Editing a nanobody against a PemK/MazF family toxin

The surface covered by the starting nanobody was a largely hydrophobic patch, formed by a loop and a neighbouring helix, on a type II toxin-antitoxin PemK/MazF family toxin from Photobacterium phosphoreum. Every structure and binding effect here was computed, and none was measured in a laboratory.

The target's sequence was: MVSKFDVVLVNLDPSVGKECQKTRPCVVVSPTDLNNKLGTVQIAPLMSAKRGWVFRPVVQNKVESEVAIDQIRAINKTRIIRNLGHLSAEDAEKVQVVLEAFYAR

The binder began as: QVKLQQSGGGLVQPGGSLRLSCAASESIDDIFAWGWYRQAPGNQRELVATIYPKGVTMYADSVKGRFTISRDNAKNTVYLQMNNLEPGDTAVYYCNLATLRAGGNPRDYWGQGTQVTVSS

This is the structural model for those sequences.
């Protein structure tokens, strides 16, 4: 069971280009009901090295991290190593606002 | 085209306050966010505060509780209220207006910068 705004540890290998590589924490951004029905989920990587871009909201996950909305990808659930927890309601709202702005028409 | 005109800034004692303003020359559709950045000599530009169209704000940890970003949509203006200023807040402050639109190029508009100096 993987819920929207869970923080999950993900194996991102193999990767190509300038995308994030290796194992790292990610925020689940796909809807919970869809996650339950599909073999995949959509995730955004957490970055401790902050770029300061307005499309990367800052959340607390042990340390202050940016959510890389610009690097969202679908992954097979088998890539999820373990569930690390869930964003606070405040941080989830920040991510939701930026998702809506990033994908607005 | 669109110009961002900044005002405010200057020299202030530690513990003091300043209010920065940034006005767009025209109304902008498809706003993603207004932001305030700062850059001290020898450092990379740092995002300090952001406000999104629905009114949600975000702040760098170094300024939380001291700085407040706000906007006046009727005046196409964004503000940064800076309280309890510290010497570490000394920098050139830039306003930014970010747009992202379907079918068009993303655009950032930048103000000219204003110096804020906090010293005894």
């Amino acid at each position: 069971m993987v819920s929207k705004f869970d923080v999950v540890l993900v194996n991102l290998d193999p990767s190509v280009g300038k995308e994030c590589q290796k194992t790292r924490p990610c925020v689940v951004v796909s809807p919970t009901d869809l996650n339950n029905k599909l073999g995949t989920v959509q995730i955004a990587p957490l970055m401790s090295a902050k770029r300061g871009w307005v499309f990367r909201p800052v959340v607390q996950n042990k340390v202050e991290s940016e959510v890389a909305i610009d690097q969202i990808r679908a992954i097979n659930k088998t890539r999820i190593i373990r569930n690390l927890g869930h964003l606070s309601a405040e941080d989830a709202e920040k991510v939701q606002v930026v998702l809506e702005a990033f994908y607005a028409r | 085209q669109v110009k961002l005109q900044q005002s405010g800034g200057g020299l202030v004692q530690p513990g003091g306050s300043l209010r920065l303003s940034c006005a767009a020359s025209e109304s902008i559709d498809d706003i993603f966010a207004w932001g305030w950045y700062r850059q001290a000599p020898g450092n990379q530009r740092e995002l300090v505060a952001t406000i999104y169209p629905k009114g949600v704000t975000m702040y760098a940890d170094s300024v939380k509780g001291r700085f407040t970003i706000s906007r006046d949509n009727a005046k196409n203006t964004v503000y940064l209220q800076m309280n309890n200023l510290e010497p570490g807040d000394t920098a050139v402050y830039y306003c930014n207006l970010a747009t992202l639109r379907a079918g068009g190029n993303p655009r950032d508009y930048w103000g000219q910068g204003t110096q804020v100096t906090v010293s005894s």

Numbering ran sequentially along each chain, without an antibody scheme, and each candidate was made by editing the running best binder.

After P106F, in CDR3, the first candidate showed a predicted gain in affinity over the starting design. Proline had made no lasting contact, whereas phenylalanine rested against target F55, probably burying more of that aromatic side chain. The edit was kept.

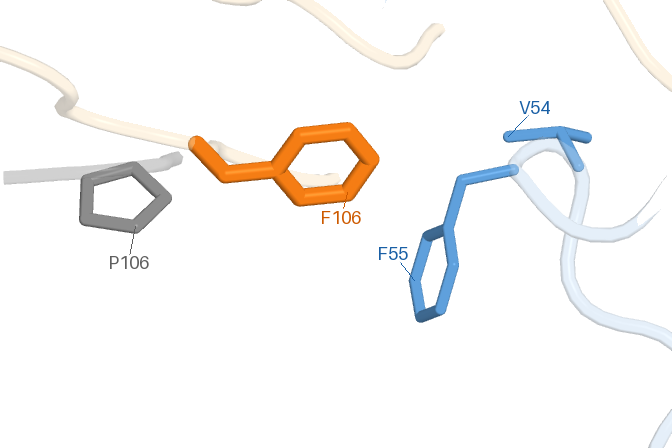
P106F beside target V54 and F55, with the old side chain gray, the new one orange and target residues blue. Throughout, dashed lines are the polar contacts of just the one model drawn; the text goes by what most predictions agree on, which may be fewer bonds.

The T50F/Y52R/A98S candidate was predicted to bind far less strongly than the running best. All three original residues had touched target V54, though A98 only faintly, and Y52 in CDR2 had hydrogen-bonded to its backbone while covering target V97 and V98. No reliable pose emerged, so crowding or a buried charge remained only possible explanations.

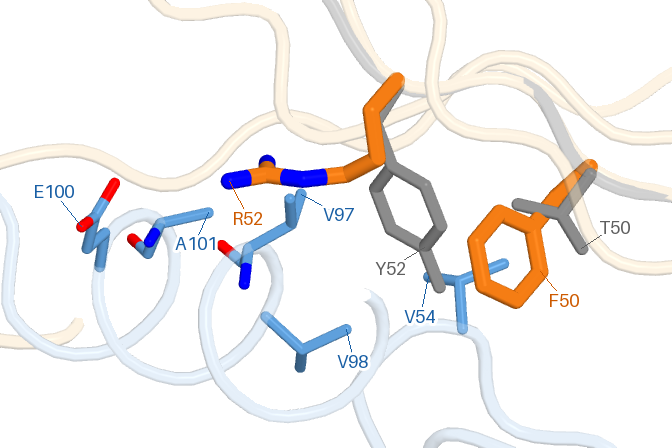
Y52R and T50F, laid onto the earlier pose, near target V54, V97 and V98.

With L100W, in CDR3, the binder was a comparable hit in the predictions. Tryptophan kept leucine's contact with target F102 and added a hydrogen bond to the backbone of target A101. Framework D61 lost one to target E64, perhaps offsetting that gain, and leucine stayed.

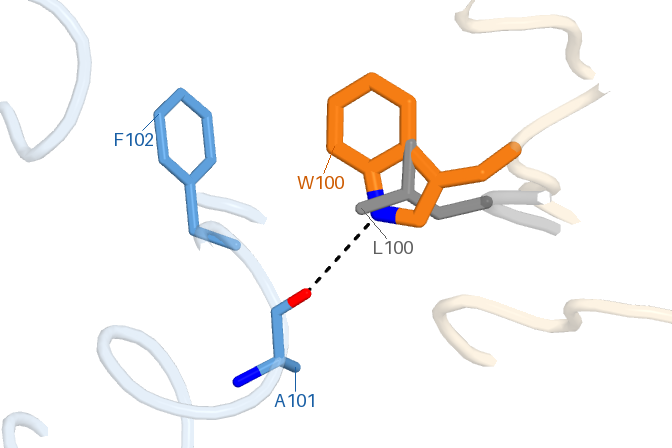
L100W beside target A101 and F102.

When A102L was applied, binding was expected to persist about unchanged. This CDR3 alanine had only grazed target R105, and leucine settled against it. Touching a flexible terminal arginine apparently offered little, and the edit was dropped.

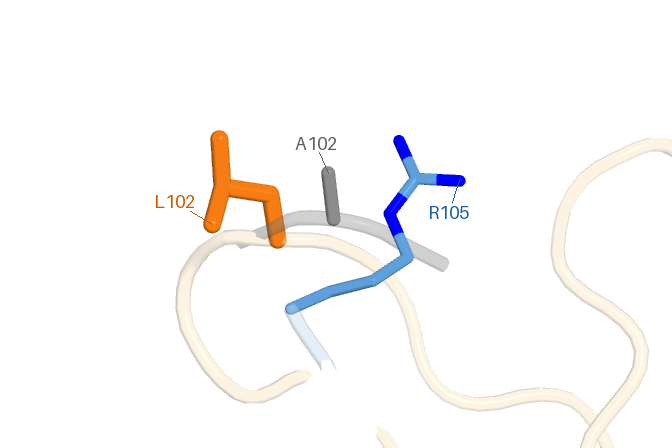
A102L beside target R105.

After Y52H/M58T/L100M, computed affinity fell far below the running best. The edits shortened the hydrogen-bonding tyrosine and the CDR2 methionine lying against target P57 and K94, and replaced the leucine on target F102. The candidate could not be placed with confidence, and no single edit could be blamed.

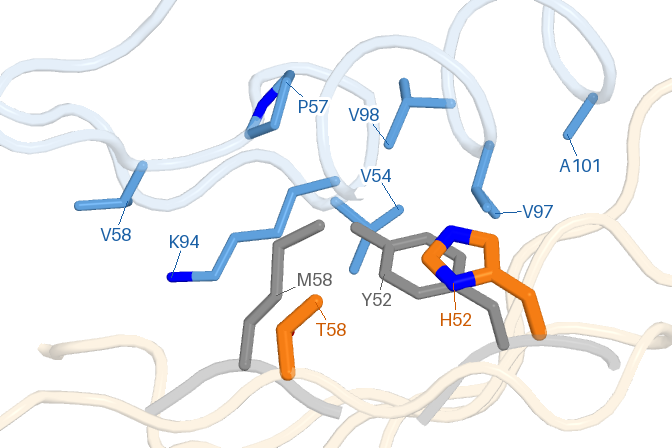
Y52H and M58T near target V54, P57, K94 and V97.

The F32I/A33G/V56R candidate bound less strongly in the predictions. In CDR1, F32 had spanned target V54, F55, A101 and F102, with A33 also on V54, while V56 in CDR2 had covered target V97. Smaller side chains and a new charge plausibly suited this greasy surface poorly, although the new pose was too uncertain to tell.

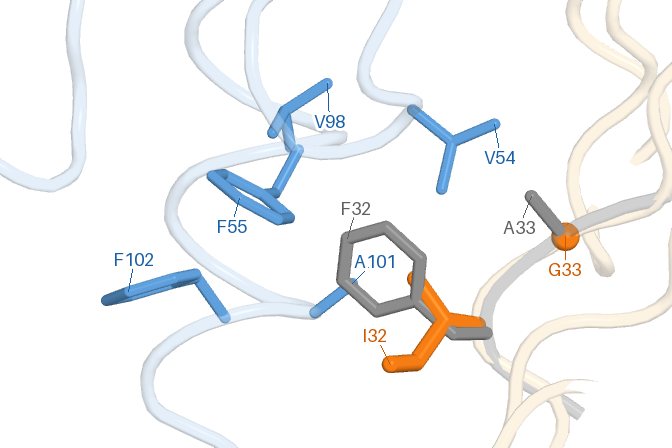
F32I and A33G, laid onto the earlier pose, near target V54, F55, A101 and F102.

With M58L/A98T/L100M, the binder was a stronger predicted hit and became the running best. Leucine 58 kept target K94 and exchanged P57 for V97. In CDR3, threonine 98 pressed against target V54, which alanine had hardly reached, and methionine 100 met target F55 as well as F102. The pose shifted too, moving binder Y52 from target V98 to A101. Closer hydrophobic packing probably helped, but the credit belonged to the set.

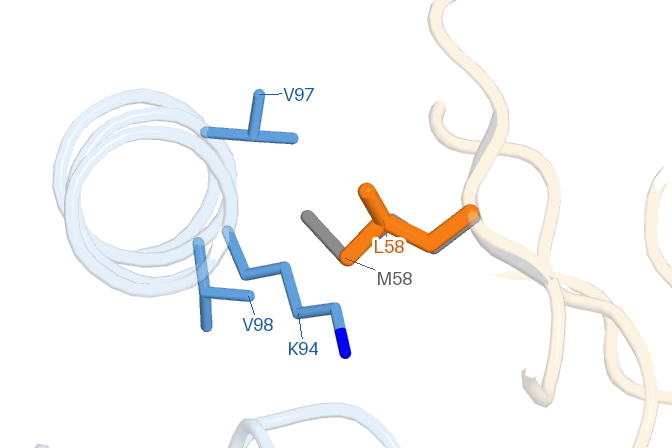
M58L near target K94, V97 and V98, with the old binder laid onto the new pose.

When D108E was applied in CDR3, binding was predicted to strengthen, and the edit was carried forward. Glutamate offered the same charge with a longer reach, yet both residues merely brushed target W53. The contacts did not explain the gain.

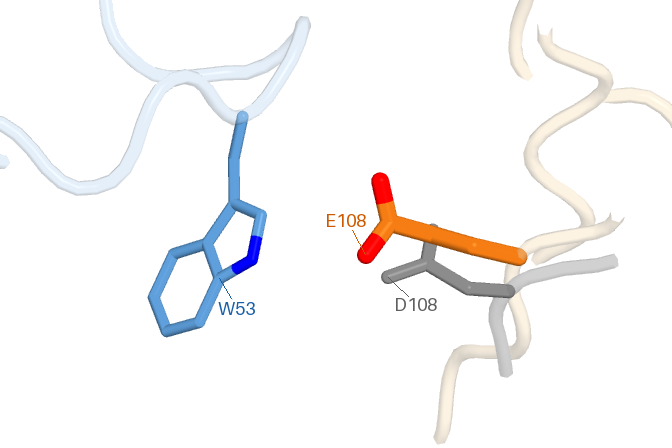
D108E beside target W53.

After L58A/Y59K/F106L/E108S, the binder showed a loss in modelled affinity. Alanine 58 scarcely reached target K94 and gave up V97, leucine 106 held target F55 but lost W53, and the faint contacts of positions 59 and 108 disappeared. The pose shifted, taking binder L47 and T50 off target V54. Despite some new contacts elsewhere, thinner packing seemed the likely cost.

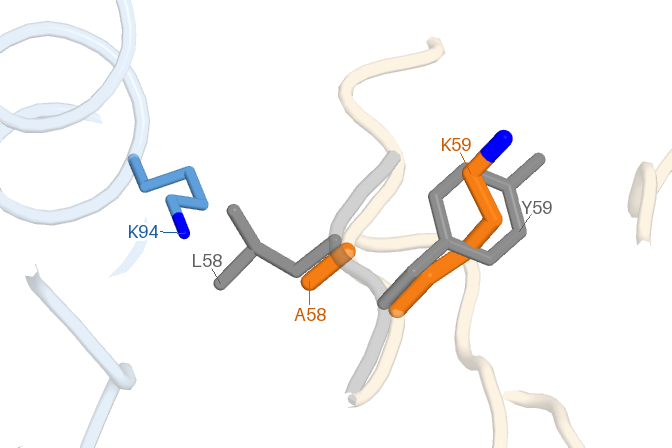
L58A and Y59K near target K94, with the old binder laid onto the new pose.

The E108M candidate was expected to bind less strongly than the running best. Methionine lay against target W53, which glutamate had only skimmed, but binder F106 lost its own contact with that ring. The new contact may have displaced a more useful one, and glutamate stayed.

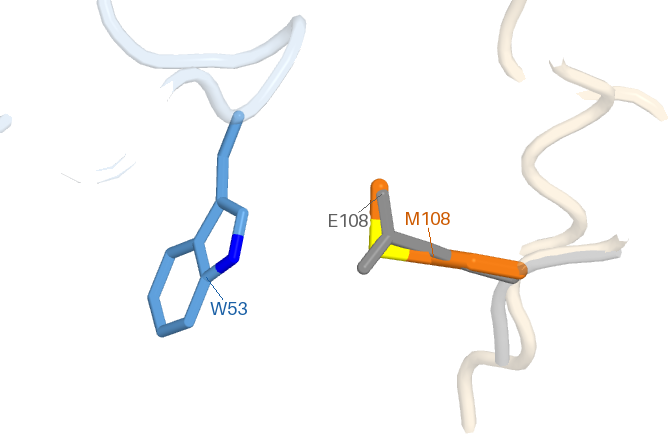
E108M beside target W53.

With Y52V/V56W/L58Y, the binder was a far weaker predicted hit. All three original CDR2 residues had converged on target V97. Valine could not supply tyrosine's side-chain hydrogen bond, and two large rings may have crowded the target helix, though there was no trustworthy pose to confirm it.

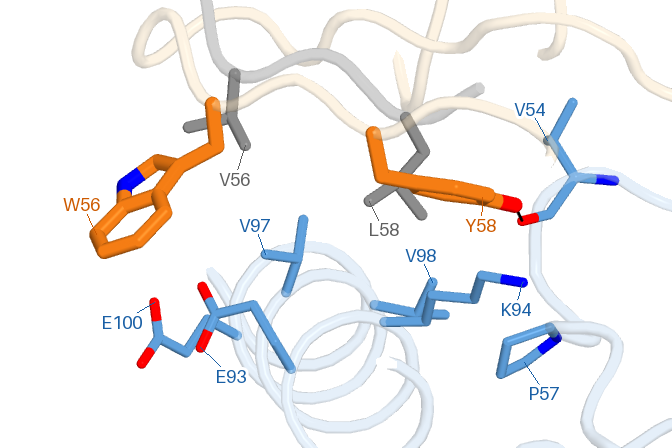
L58Y and V56W near target P57, K94, V97 and V98.

When Y52S/V56R/F106Y/E108D was applied, binding was expected to weaken sharply. The edits removed the ring on target V97 and A101, put a charge where valine had met target V97, added a hydroxyl to the ring on target W53 and F55, and undid the earlier gain at binder position 108. The pose was unreliable, and these effects could not be separated.

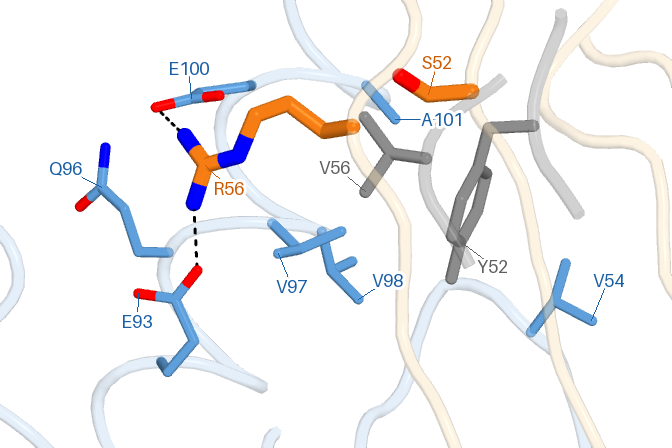
V56R and Y52S near target V54, V97, E100 and A101.

After K54R, predicted affinity was level with the running best. This CDR2 lysine had formed a salt bridge with target E100 in the starting design but by now had no stable partner. Arginine found none either, and the edit was set aside.

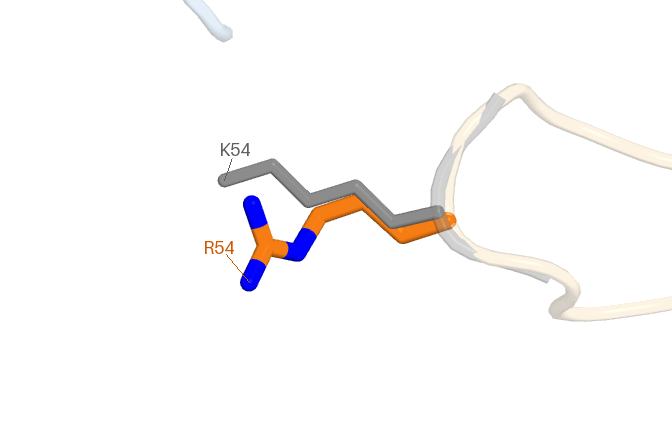
K54R, with no target residue close enough to be drawn.

The W34Y/P53R/K54R/A102P candidate was predicted to bind more strongly, and all four edits were kept. None of the old residues had held a steady contact, nor did the new Y34 and P102. In CDR2, however, R53 hydrogen-bonded to the backbone of target A101 and A104, while R54 leaned on target A104 and bonded to the backbone of target R105. Arginine's long reach and hydrogen-bond donors probably suited the carbonyls at and beyond the helix end. Since K54R alone had been neutral, any benefit from it apparently depended on its companions.

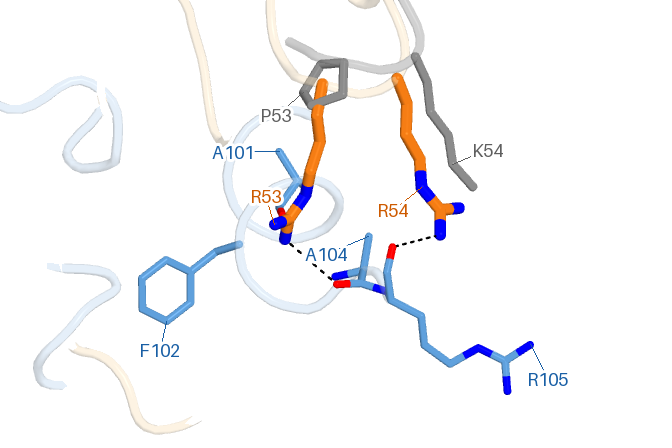
P53R and K54R near target A101, F102, A104 and R105.

With N105R, in CDR3, the binder was a comparable hit by computation. Neither asparagine nor arginine engaged the target consistently, suggesting that positive charge without a partner added little. Asparagine stayed.

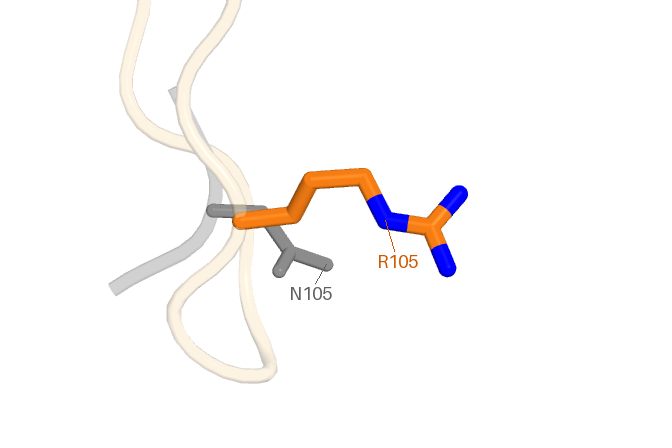
N105R, with no target residue near enough to be drawn.

When F32Y/V56E/T98V/F106D was applied, modelled binding weakened greatly. Binder positions 32, 56 and 98 kept their partners, but aspartate 106 abandoned target W53 and F55, and glutamate 56 set a charge against hydrophobic target V97. Elsewhere, binder R53 gained a bond to the backbone of target R105, while R54 came off target A104. Lost aromatic packing and misplaced charge were the likeliest causes, though neither was isolated.

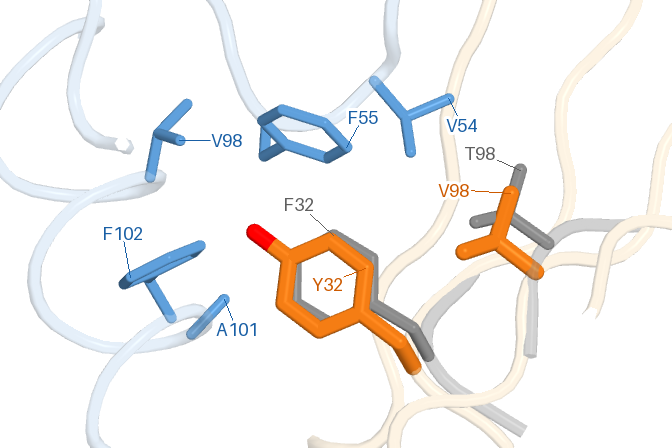
F32Y and T98V near target V54, F55, A101 and F102.

The best design overall therefore carried W34Y/P53R/K54R/M58L/A98T/L100M/A102P/P106F/D108E. It was predicted to bind far better than the start, with a confidently modelled interface.

Its sequence was: QVKLQQSGGGLVQPGGSLRLSCAASESIDDIFAYGWYRQAPGNQRELVATIYRRGVTLYADSVKGRFTISRDNAKNTVYLQMNNLEPGDTAVYYCNLTTMRPGGNFREYWGQGTQVTVSS

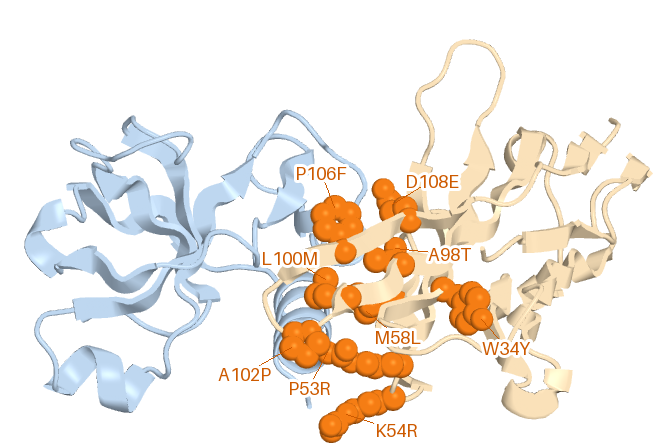
The final complex, with the target pale blue, the binder pale orange and side chains that differ from the start as orange spheres.

So what did this target want? The predictions favored hydrophobic cover for its loop and helix. Target V54 was surrounded by binder F32, L47 and the small side chains A33, T50 and T98. A phenylalanine at binder position 106 covered target W53 and F55, with M100 bridging target F55 and F102, while the modest aliphatic side chains V56 and L58 lay on target V97. Around that core, the predictions favored hydrogen bonds to the target backbone, from tyrosines 37 and 52 to the loop and from arginines 53 and 54 to the helix end and tail. They also preferred glutamate at binder position 108, for unclear reasons.

The changes to avoid were replacing binder Y52, putting charge or bulk at 56, and removing the rings at 32 or 106, although each was tested only alongside other edits. Simply adding a contact or an unpartnered charge was not enough to raise predicted affinity.